The binder covered a largely helical surface of SirA, the sporulation inhibitor of replication protein from Heyndrickxia, where aromatic and aliphatic side chains lay among glutamines and arginines. It was an 82-residue minibinder that met this surface with its second and third helices and the loop after them.

Target sequence: MRSYSIYLIKEEFAQYYYGRERMFFNLFHQYAHVSGSLKNVLSRQIHYITKPIPLLSVHHVLQPLFSDTSNMTKTGACQLLSKKEGQVLEVTIEERMLQLNVYGSYDTETAVFEILRNFKGDLLAIDYDHKRFGWIKPVKERKFV

Starting binder: PDRFEALVQRLRPEVRSLASQMKSRKVARLFLSEFDSAAAKLRAAEGDEEAREEYADQLELVHFLATLWVMKWPGEKDPDEQ

A model of the two together, with the target as the first chain:
């Protein structure tokens, strides 16, 4: 089972920190492992640098990879499931994060990443287990005038 | 000094200056504590370049977060100081 957390980064931060994406990875990873006042400080900063996931837009983009089924979780998150011979694909659309869980060939999550390139926004995909991260679409650095 | 110690020497005065600009002394102490902890771990990991790289990444992260805090919330007080 492979898992990916996908965040929508505000355009100004994606562009300003282009080439330094490890900093985002480290921030999200530290947030997951701390508690108390430090967690509250990090939460404030994460909330500032990310955007809410636009549910309808993301659901529309993802629909071709799933059957005509979707469910709401008890917490109100939208969950999409595709189960085929030898593979399972689950996408959970949370308020500020897409959780992707995959079993089977690597082509499974590649198809998700490719279709998400049709979404307008700077999506950063994070694989905590293998310390890998990358933009769904290339982000171009912009210089301020 | 090697590149890791040079990084500590460069970033420490910057983080201290940023912390001095934070109204919340609790938050300022958190950033200073996180920086000094990462620096101590970096120095203790002599001979393990991979570990030192990870602690160096932590120093860079603390500096970034302190910078962002000063940019956006420099006047925010601790909840107990309202």
């Amino acid at each position: 089972m492979r898992s990916y957390s996908i965040y929508l980064i505000k355009e100004e931060f994606a562009q300003y920190y282009y080439g330094r994406e490890r900093m985002f990875f480290n921030l999200f990873h530290q947030y997951a492992h701390v508690s108390g006042s430090l967690k509250n400080v990090l939460s404030r900063q994460i909330h500032y640098i990310t955007k809410p996931i636009p549910l309808l837009s993301v659901h529309h983009v993802l629909q071709p990879l799933f059957s005509d089924t979707s469910n709401m979780t008890k917490t109100g998150a939208c969950q999409l499931l595709s189960k085929k011979e030898g593979q399972v694909l689950e996408v959970t659309i949370e308020e500020r994060m897409l959780q992707l869980n995959v079993y089977g060939s690597y082509d499974t999550e590649t198809a998700v990443f490719e279709i998400l390139r049709n979404f307008k926004g700077d999506l950063l995909a994070i694989d905590y287990d293998h310390k890998r991260f990358g933009w769904i679409k290339p982000v171009k650095e912009r210089k301020f005038v | 000094p090697d590149r890791f110690e040079a990084l500590v020497q460069r970033l420490r005065p910057e983080v201290r200056s940023l912390a001095s600009q934070m109204k919340s002394r609790k938050v300022a102490r958190l950033f200073l504590s996180e920086f000094d902890s990462a620096a101590a771990k970096l120095r203790a990991a002599e001979g393990d370049e991979e570990a030192r790289e990870e602690y160096a990444d932590q120093l860079e992260l603390v500096h970034f977060l302190a910078t962002l805090w000063v940019m956006k919330w420099p006047g925010e007080k601790d909840p107990d100081e309202q």

Each candidate carried one mutation, made in the running best. All structures and outcomes came from computation, and none was measured in an experiment.

## Candidate 1: S24R

The binder's Ser24 sat in a loop and had no lasting contact with the target. With S24R, the modelled complex seemed far more loosely bound. The candidate could not be placed reliably on SirA, and the contacts did not explain why.

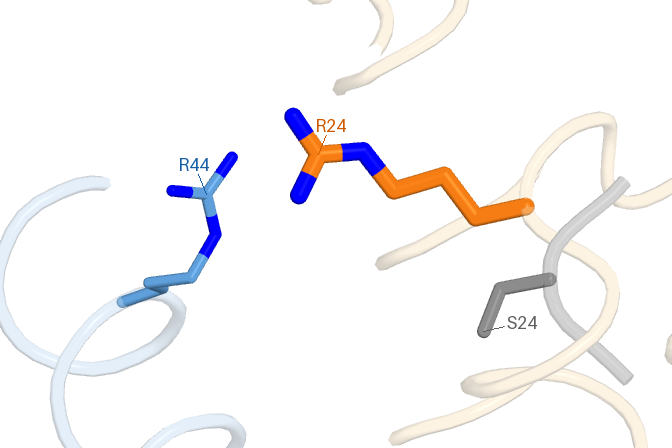
S24R with target Arg44, showing the old side chain in gray, the new one in orange and the target in blue. These views use one predicted model apiece and draw its polar contacts as dashes; some don't hold up in repeat predictions, and the text doesn't count them.

## Candidate 2: Q58L

Gln58, on the binder's third helix, formed a hydrogen bond with target Gln30. Q58L appeared highly detrimental to predicted binding. Leucine found no steady partner, and binder Glu34 lost its contacts with target Gln30 and Leu38. A nonpolar side chain may have been a poor neighbor for the target's amide.

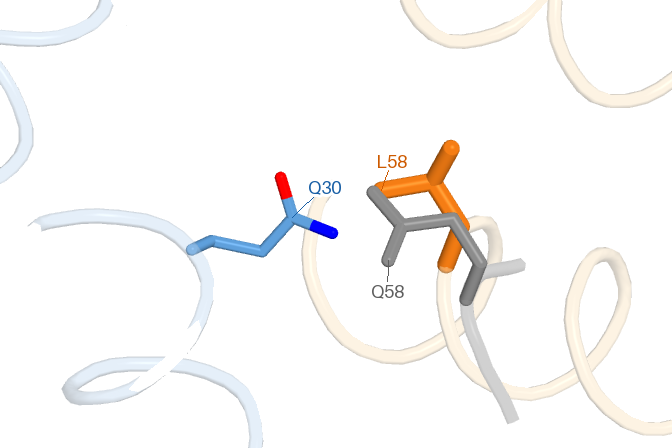
Q58L with target Gln30.

## Candidate 3: L65S

Binder Leu65, on the third helix, lay against target Leu27 and Gln45, with a backbone hydrogen bond to the latter. Under L65S, predicted affinity went up, and this candidate became the running best.

Serine kept the backbone bond and added a side-chain hydrogen bond to target Gln45, which probably outweighed the lost packing. Binder Leu61 and Leu68 gained contacts with target Gln30 and Ile49, respectively. Binder Glu34 and Gln58 both lost their hydrogen bonds to target Gln30, so those bonds were apparently dispensable here.

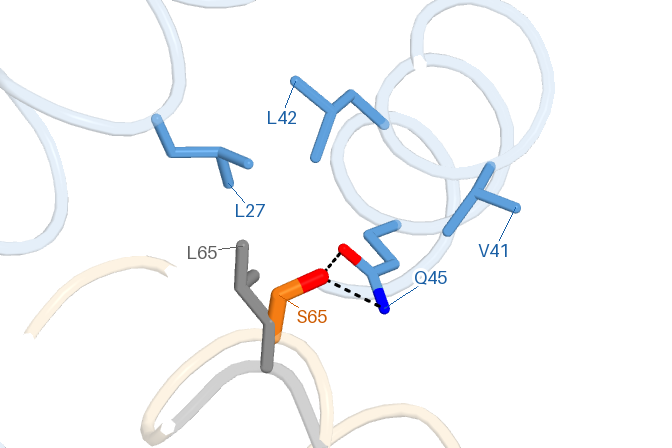
L65S with target Leu27, Val41, Leu42 and Gln45.

## Candidate 4: F64V

Phe64, on the binder's third helix, nestled against target Tyr17, Met23 and Phe24. When F64V was introduced into the running best, predicted binding was greatly weakened. No dependable complex emerged. Valine was probably too short to fill this hydrophobic patch.

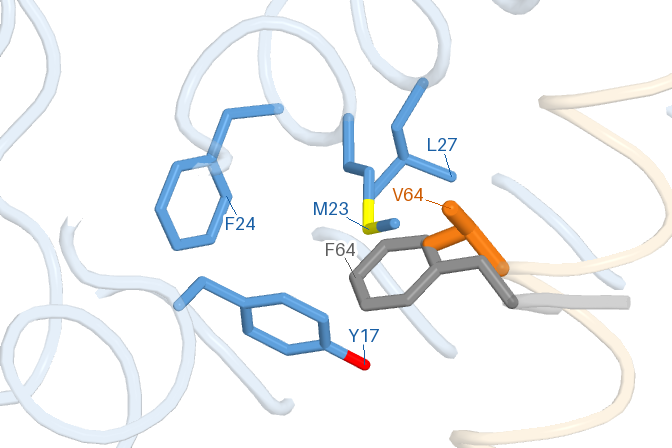
F64V with target Tyr17, Met23, Phe24 and Leu27.

## Candidate 5: E76A

Glu76, in the binder's last loop, formed a salt bridge with target Arg44. Relative to the running best, E76A was predicted to strongly disfavor complex formation. Alanine made no lasting contact, and binder Leu68 and Trp73 parted from target Tyr48 and Gln45, respectively. The charge pair may have anchored this end of the interface.

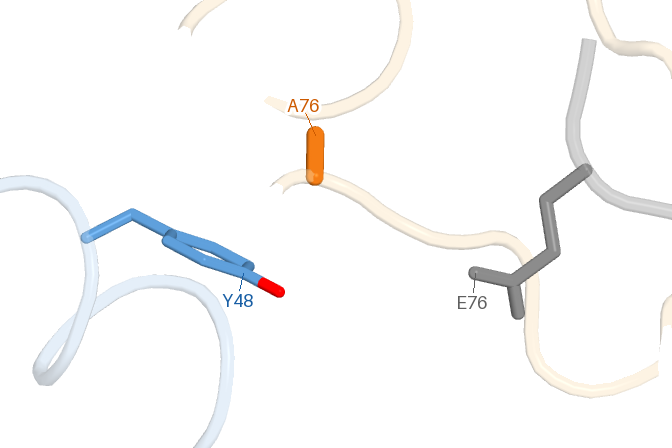
E76A with target Tyr48, the old binder superimposed on the new pose.

## Candidate 6: E34M

Glu34, on the binder's second helix, rested against target Leu38. Against the target, the E34M form was predicted to perform far worse than the running best. Its placement was uncertain. Methionine would ordinarily suit a leucine neighbor, so the old contact did not account for the loss.

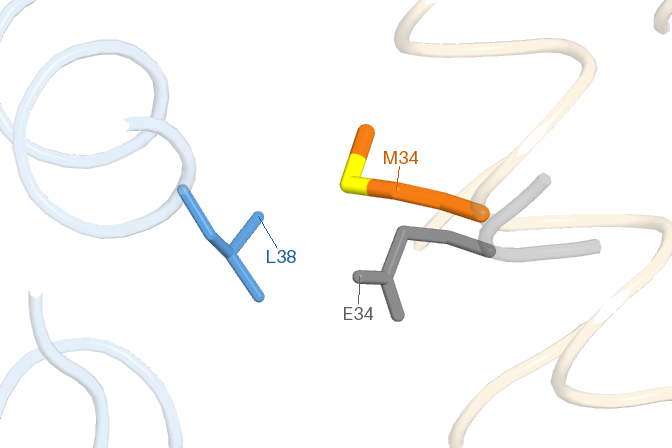
E34M with target Leu38.

## Candidate 7: F64Y

F64Y added a hydroxyl to the binder ring that faced target Tyr17, Met23 and Phe24. With this mutation, the modelled complex seemed much more loosely bound. No reliable arrangement was found. Burying a hydroxyl without a partner is costly, and together with valine, this result suggested that the patch needed a side chain both large and nonpolar.

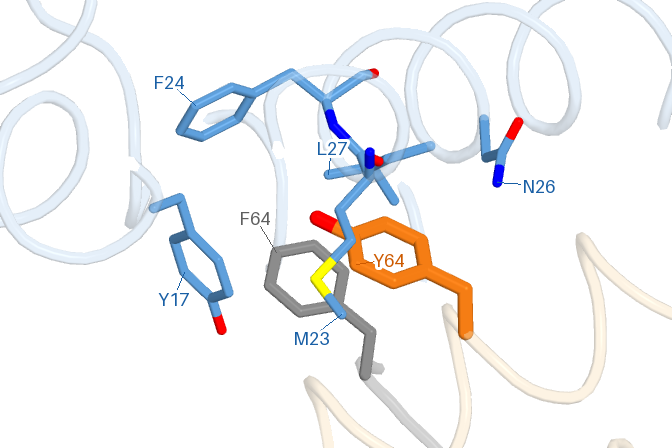
F64Y with target Tyr17, Met23, Phe24, Asn26 and Leu27.

## Candidate 8: S65Q

Binder Ser65 held target Gln45 through backbone and side-chain hydrogen bonds. S65Q appeared beneficial to predicted binding and was carried forward.

Glutamine kept both bonds and also pressed against target Leu27 and Gln45, although the binder's second helix lost some contact. It seemed to combine the reach of leucine with the polarity of serine.

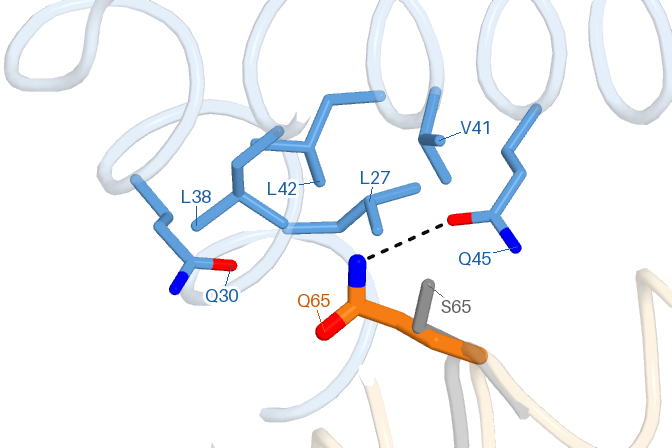
S65Q with target Leu27, Gln30, Leu38, Val41, Leu42 and Gln45.

## Candidate 9: E76R

E76R reversed the charge of the binder residue paired with target Arg44. Under this mutation, predicted affinity went down sharply. Arginine found no stable partner, and binder Leu68 and Trp73 lost the same contacts as with alanine. The missing salt bridge was the likely common cause, perhaps compounded here by repulsion.

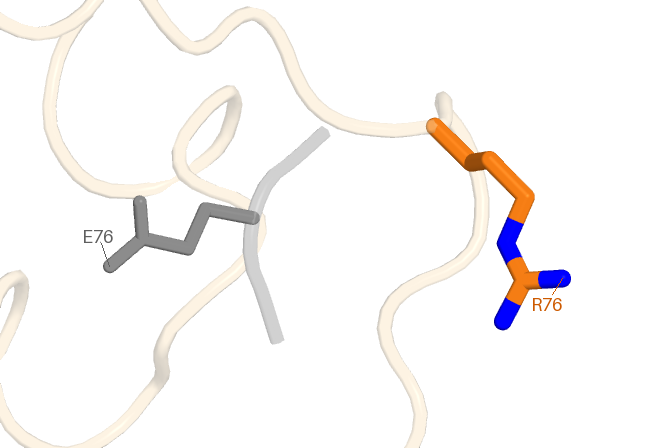
E76R, the old binder superimposed on the new pose, with no target residue near enough to draw.

## Candidate 10: W69F

Trp69, on the binder's third helix, lay across target Val41 and Arg44. When W69F was introduced into the running best, computed binding was weakened. Phenylalanine only grazed target Val41, Arg44 and Gln45, and binder Phe31 lost its contact with that valine. The smaller ring probably could not span the same surface.

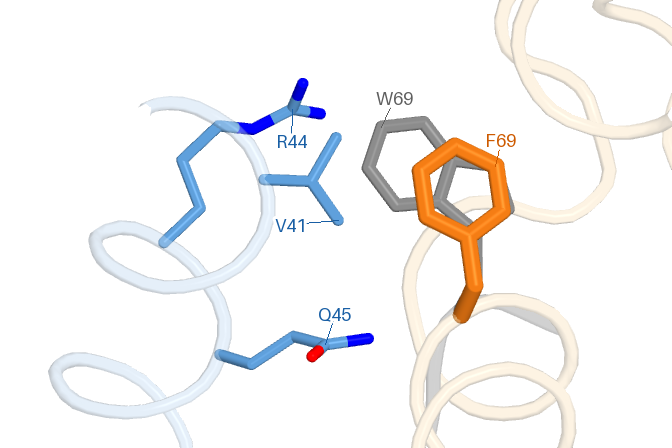
W69F with target Val41, Arg44 and Gln45.

## Candidate 11: L61P

Leu61, on the binder's third helix, touched target Asn26, Leu27 and Gln30. Relative to the running best, L61P seemed to strongly disfavor complex formation in the prediction. Proline merely brushed target Met23 and Asn26, and binder Gln65 lost its side-chain bond to target Gln45. With little reach and no backbone amide hydrogen, proline probably cost packing and strained the helix.

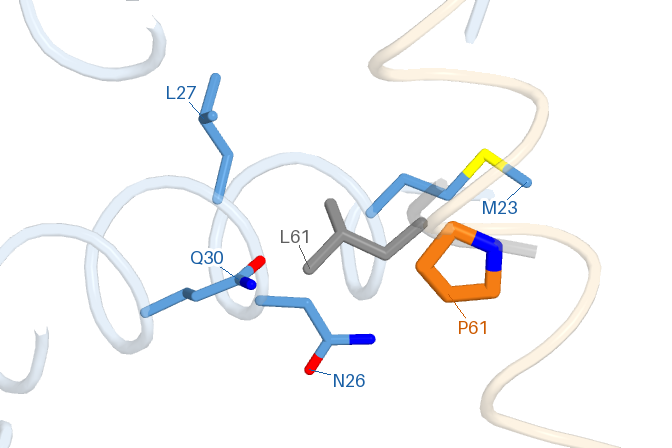
L61P with target Met23, Asn26, Leu27 and Gln30.

## Candidate 12: K72L

Lys72, at the end of the binder's third helix, leaned on target Tyr48. The K72L form was predicted to perform much worse than the running best. It could not be positioned with confidence. Lysine's long, flexible chain and charged tip may have suited the tyrosine ring better than a branched hydrocarbon did.

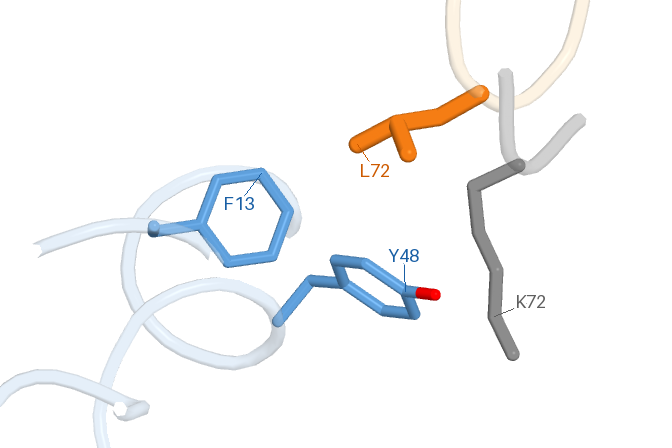
K72L with target Phe13 and Tyr48.

## Candidate 13: E76L

E76L put a hydrophobic side chain in place of the binder glutamate that paired with target Arg44. With it, the computed complex seemed far more loosely bound, and its geometry was uncertain. Like alanine and arginine, leucine lacked the negative charge that this site apparently needed.

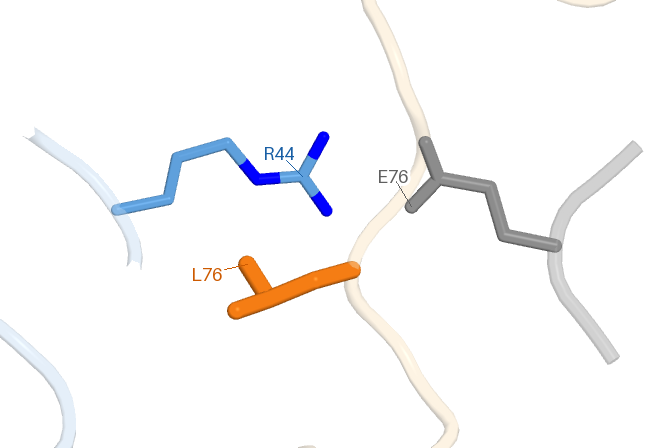
E76L with target Arg44, the variant superimposed on the earlier design's pose.

## Candidate 14: L30V

Leu30, on the binder's second helix, sat against target Leu38. L30V appeared very detrimental to predicted binding. Valine made only glancing contact with target Ser37 and Leu38, while binder Gln65 switched its side-chain hydrogen bond from target Gln45 to Gln30. Valine's shorter reach and lower helix propensity may both have contributed.

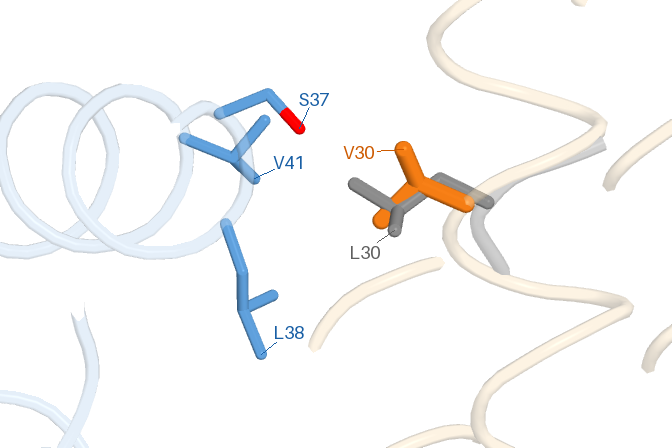
L30V with target Ser37, Leu38 and Val41.

## Candidate 15: L61F

L61F placed an aromatic ring where binder Leu61 met target Asn26, Leu27 and Gln30. Under this mutation, predicted affinity went up, and the candidate became the running best.

Phenylalanine kept those contacts and also reached target Met23 and Leu42. Binder Asp57 and Gln58 gained hydrogen bonds to target Asn26 and Gln30, respectively, while binder Gln65 lost touch with target Leu27. The ring probably filled space that leucine, and proline still more, had left open.

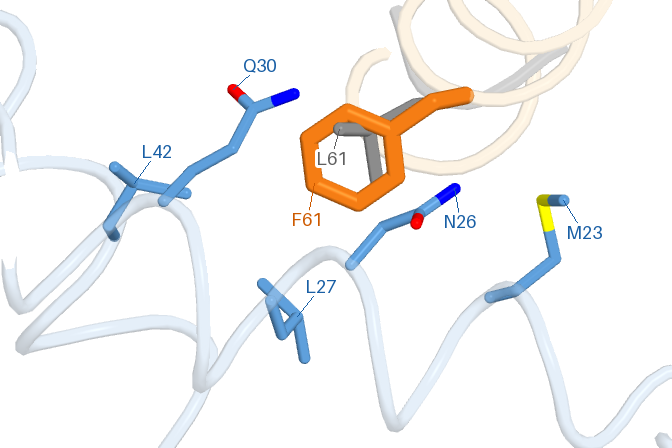
L61F with target Met23, Asn26, Leu27, Gln30 and Leu42.

## Candidate 16: Q65Y

Binder Gln65 lay against target Gln45 and hydrogen-bonded to it. When Q65Y was introduced into the running best, predicted binding was severely weakened. No trustworthy complex resulted. The rigid ring was probably too bulky for a site that had accommodated leucine, serine and glutamine.

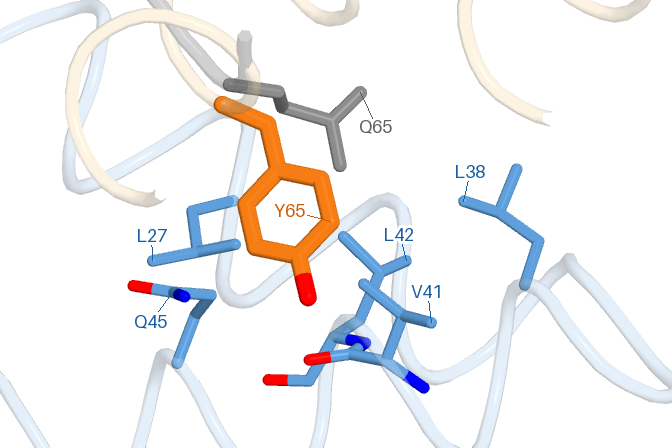
Q65Y with target Leu27, Leu38, Val41, Leu42 and Gln45.

## Candidate 17: P74K

Pro74, in the binder's last loop, had no persistent contact with the target. Relative to the running best, P74K was predicted to leave complex formation essentially unaffected, and it was not kept. Lysine did not engage the target either, which probably explained the tolerance.

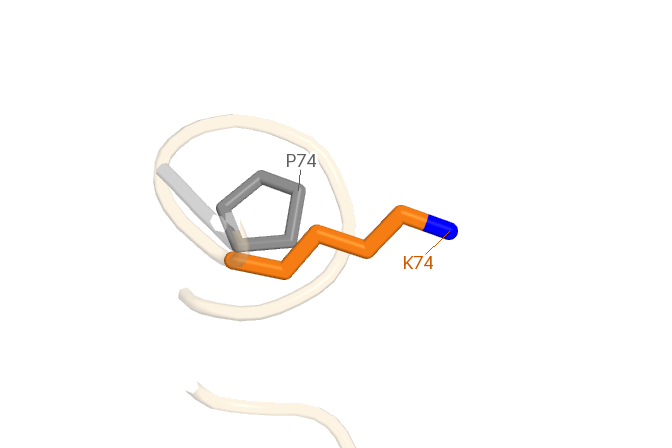
P74K, with no target residue near enough to draw.

## Candidate 18: W69M

W69M put a flexible chain in place of the binder ring covering target Val41 and Arg44. Against the target, this form was predicted to perform far worse than the running best. Its position on SirA was unresolved. The decline from tryptophan to phenylalanine to methionine suggested that a broad aromatic face mattered here.

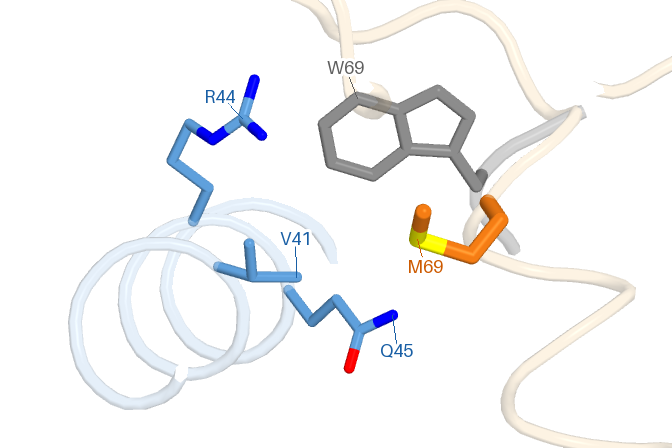
W69M with target Val41, Arg44 and Gln45.

## The resulting design

The best design overall was candidate 15, which carried L61F and L65Q, the latter reached by way of serine. It was predicted to bind far better than the starting design, and its interface was modelled with confidence.

Final binder: PDRFEALVQRLRPEVRSLASQMKSRKVARLFLSEFDSAAAKLRAAEGDEEAREEYADQLEFVHFQATLWVMKWPGEKDPDEQ

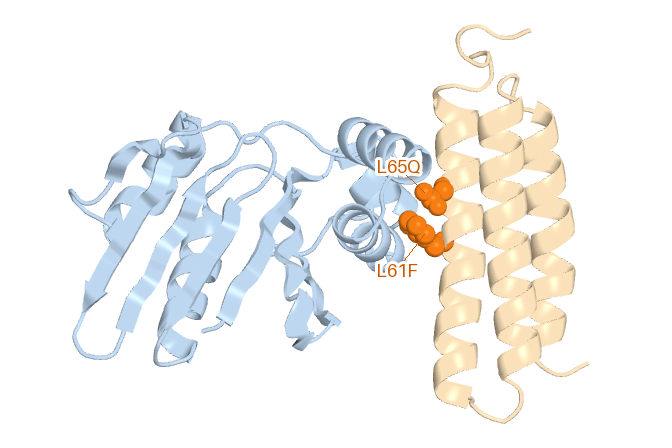
The final complex, with the target in pale blue, the binder in pale orange and the side chains that differ from the start as orange spheres.

## What SirA wanted from a binder

The predictions favored an interface carried by the binder's third helix. Phenylalanines at binder positions 61 and 64 covered the hydrophobic surface around target Met23, and tryptophan at 69 spanned target Val41 and Arg44. Position 65 did best with glutamine, a polar side chain that could both hydrogen-bond to target Gln45 and rest against it. Binder Leu68, never mutated, contacted target Phe13, Gln45, Tyr48 and Ile49.

Around this core, the predictions favored leucine at binder position 30 against target Leu38, lysine at 72 against target Tyr48, and a negative charge at 76 opposite target Arg44.

They argued against smaller side chains at binder positions 30, 64 and 69, proline at 61, tyrosine at 64 or 65, and loss of the acid at 76. The hydrophobic replacements tried at binder Glu34, Gln58 and Lys72 were also disfavored, as was arginine at 24, even though the serine there made no lasting contact with SirA.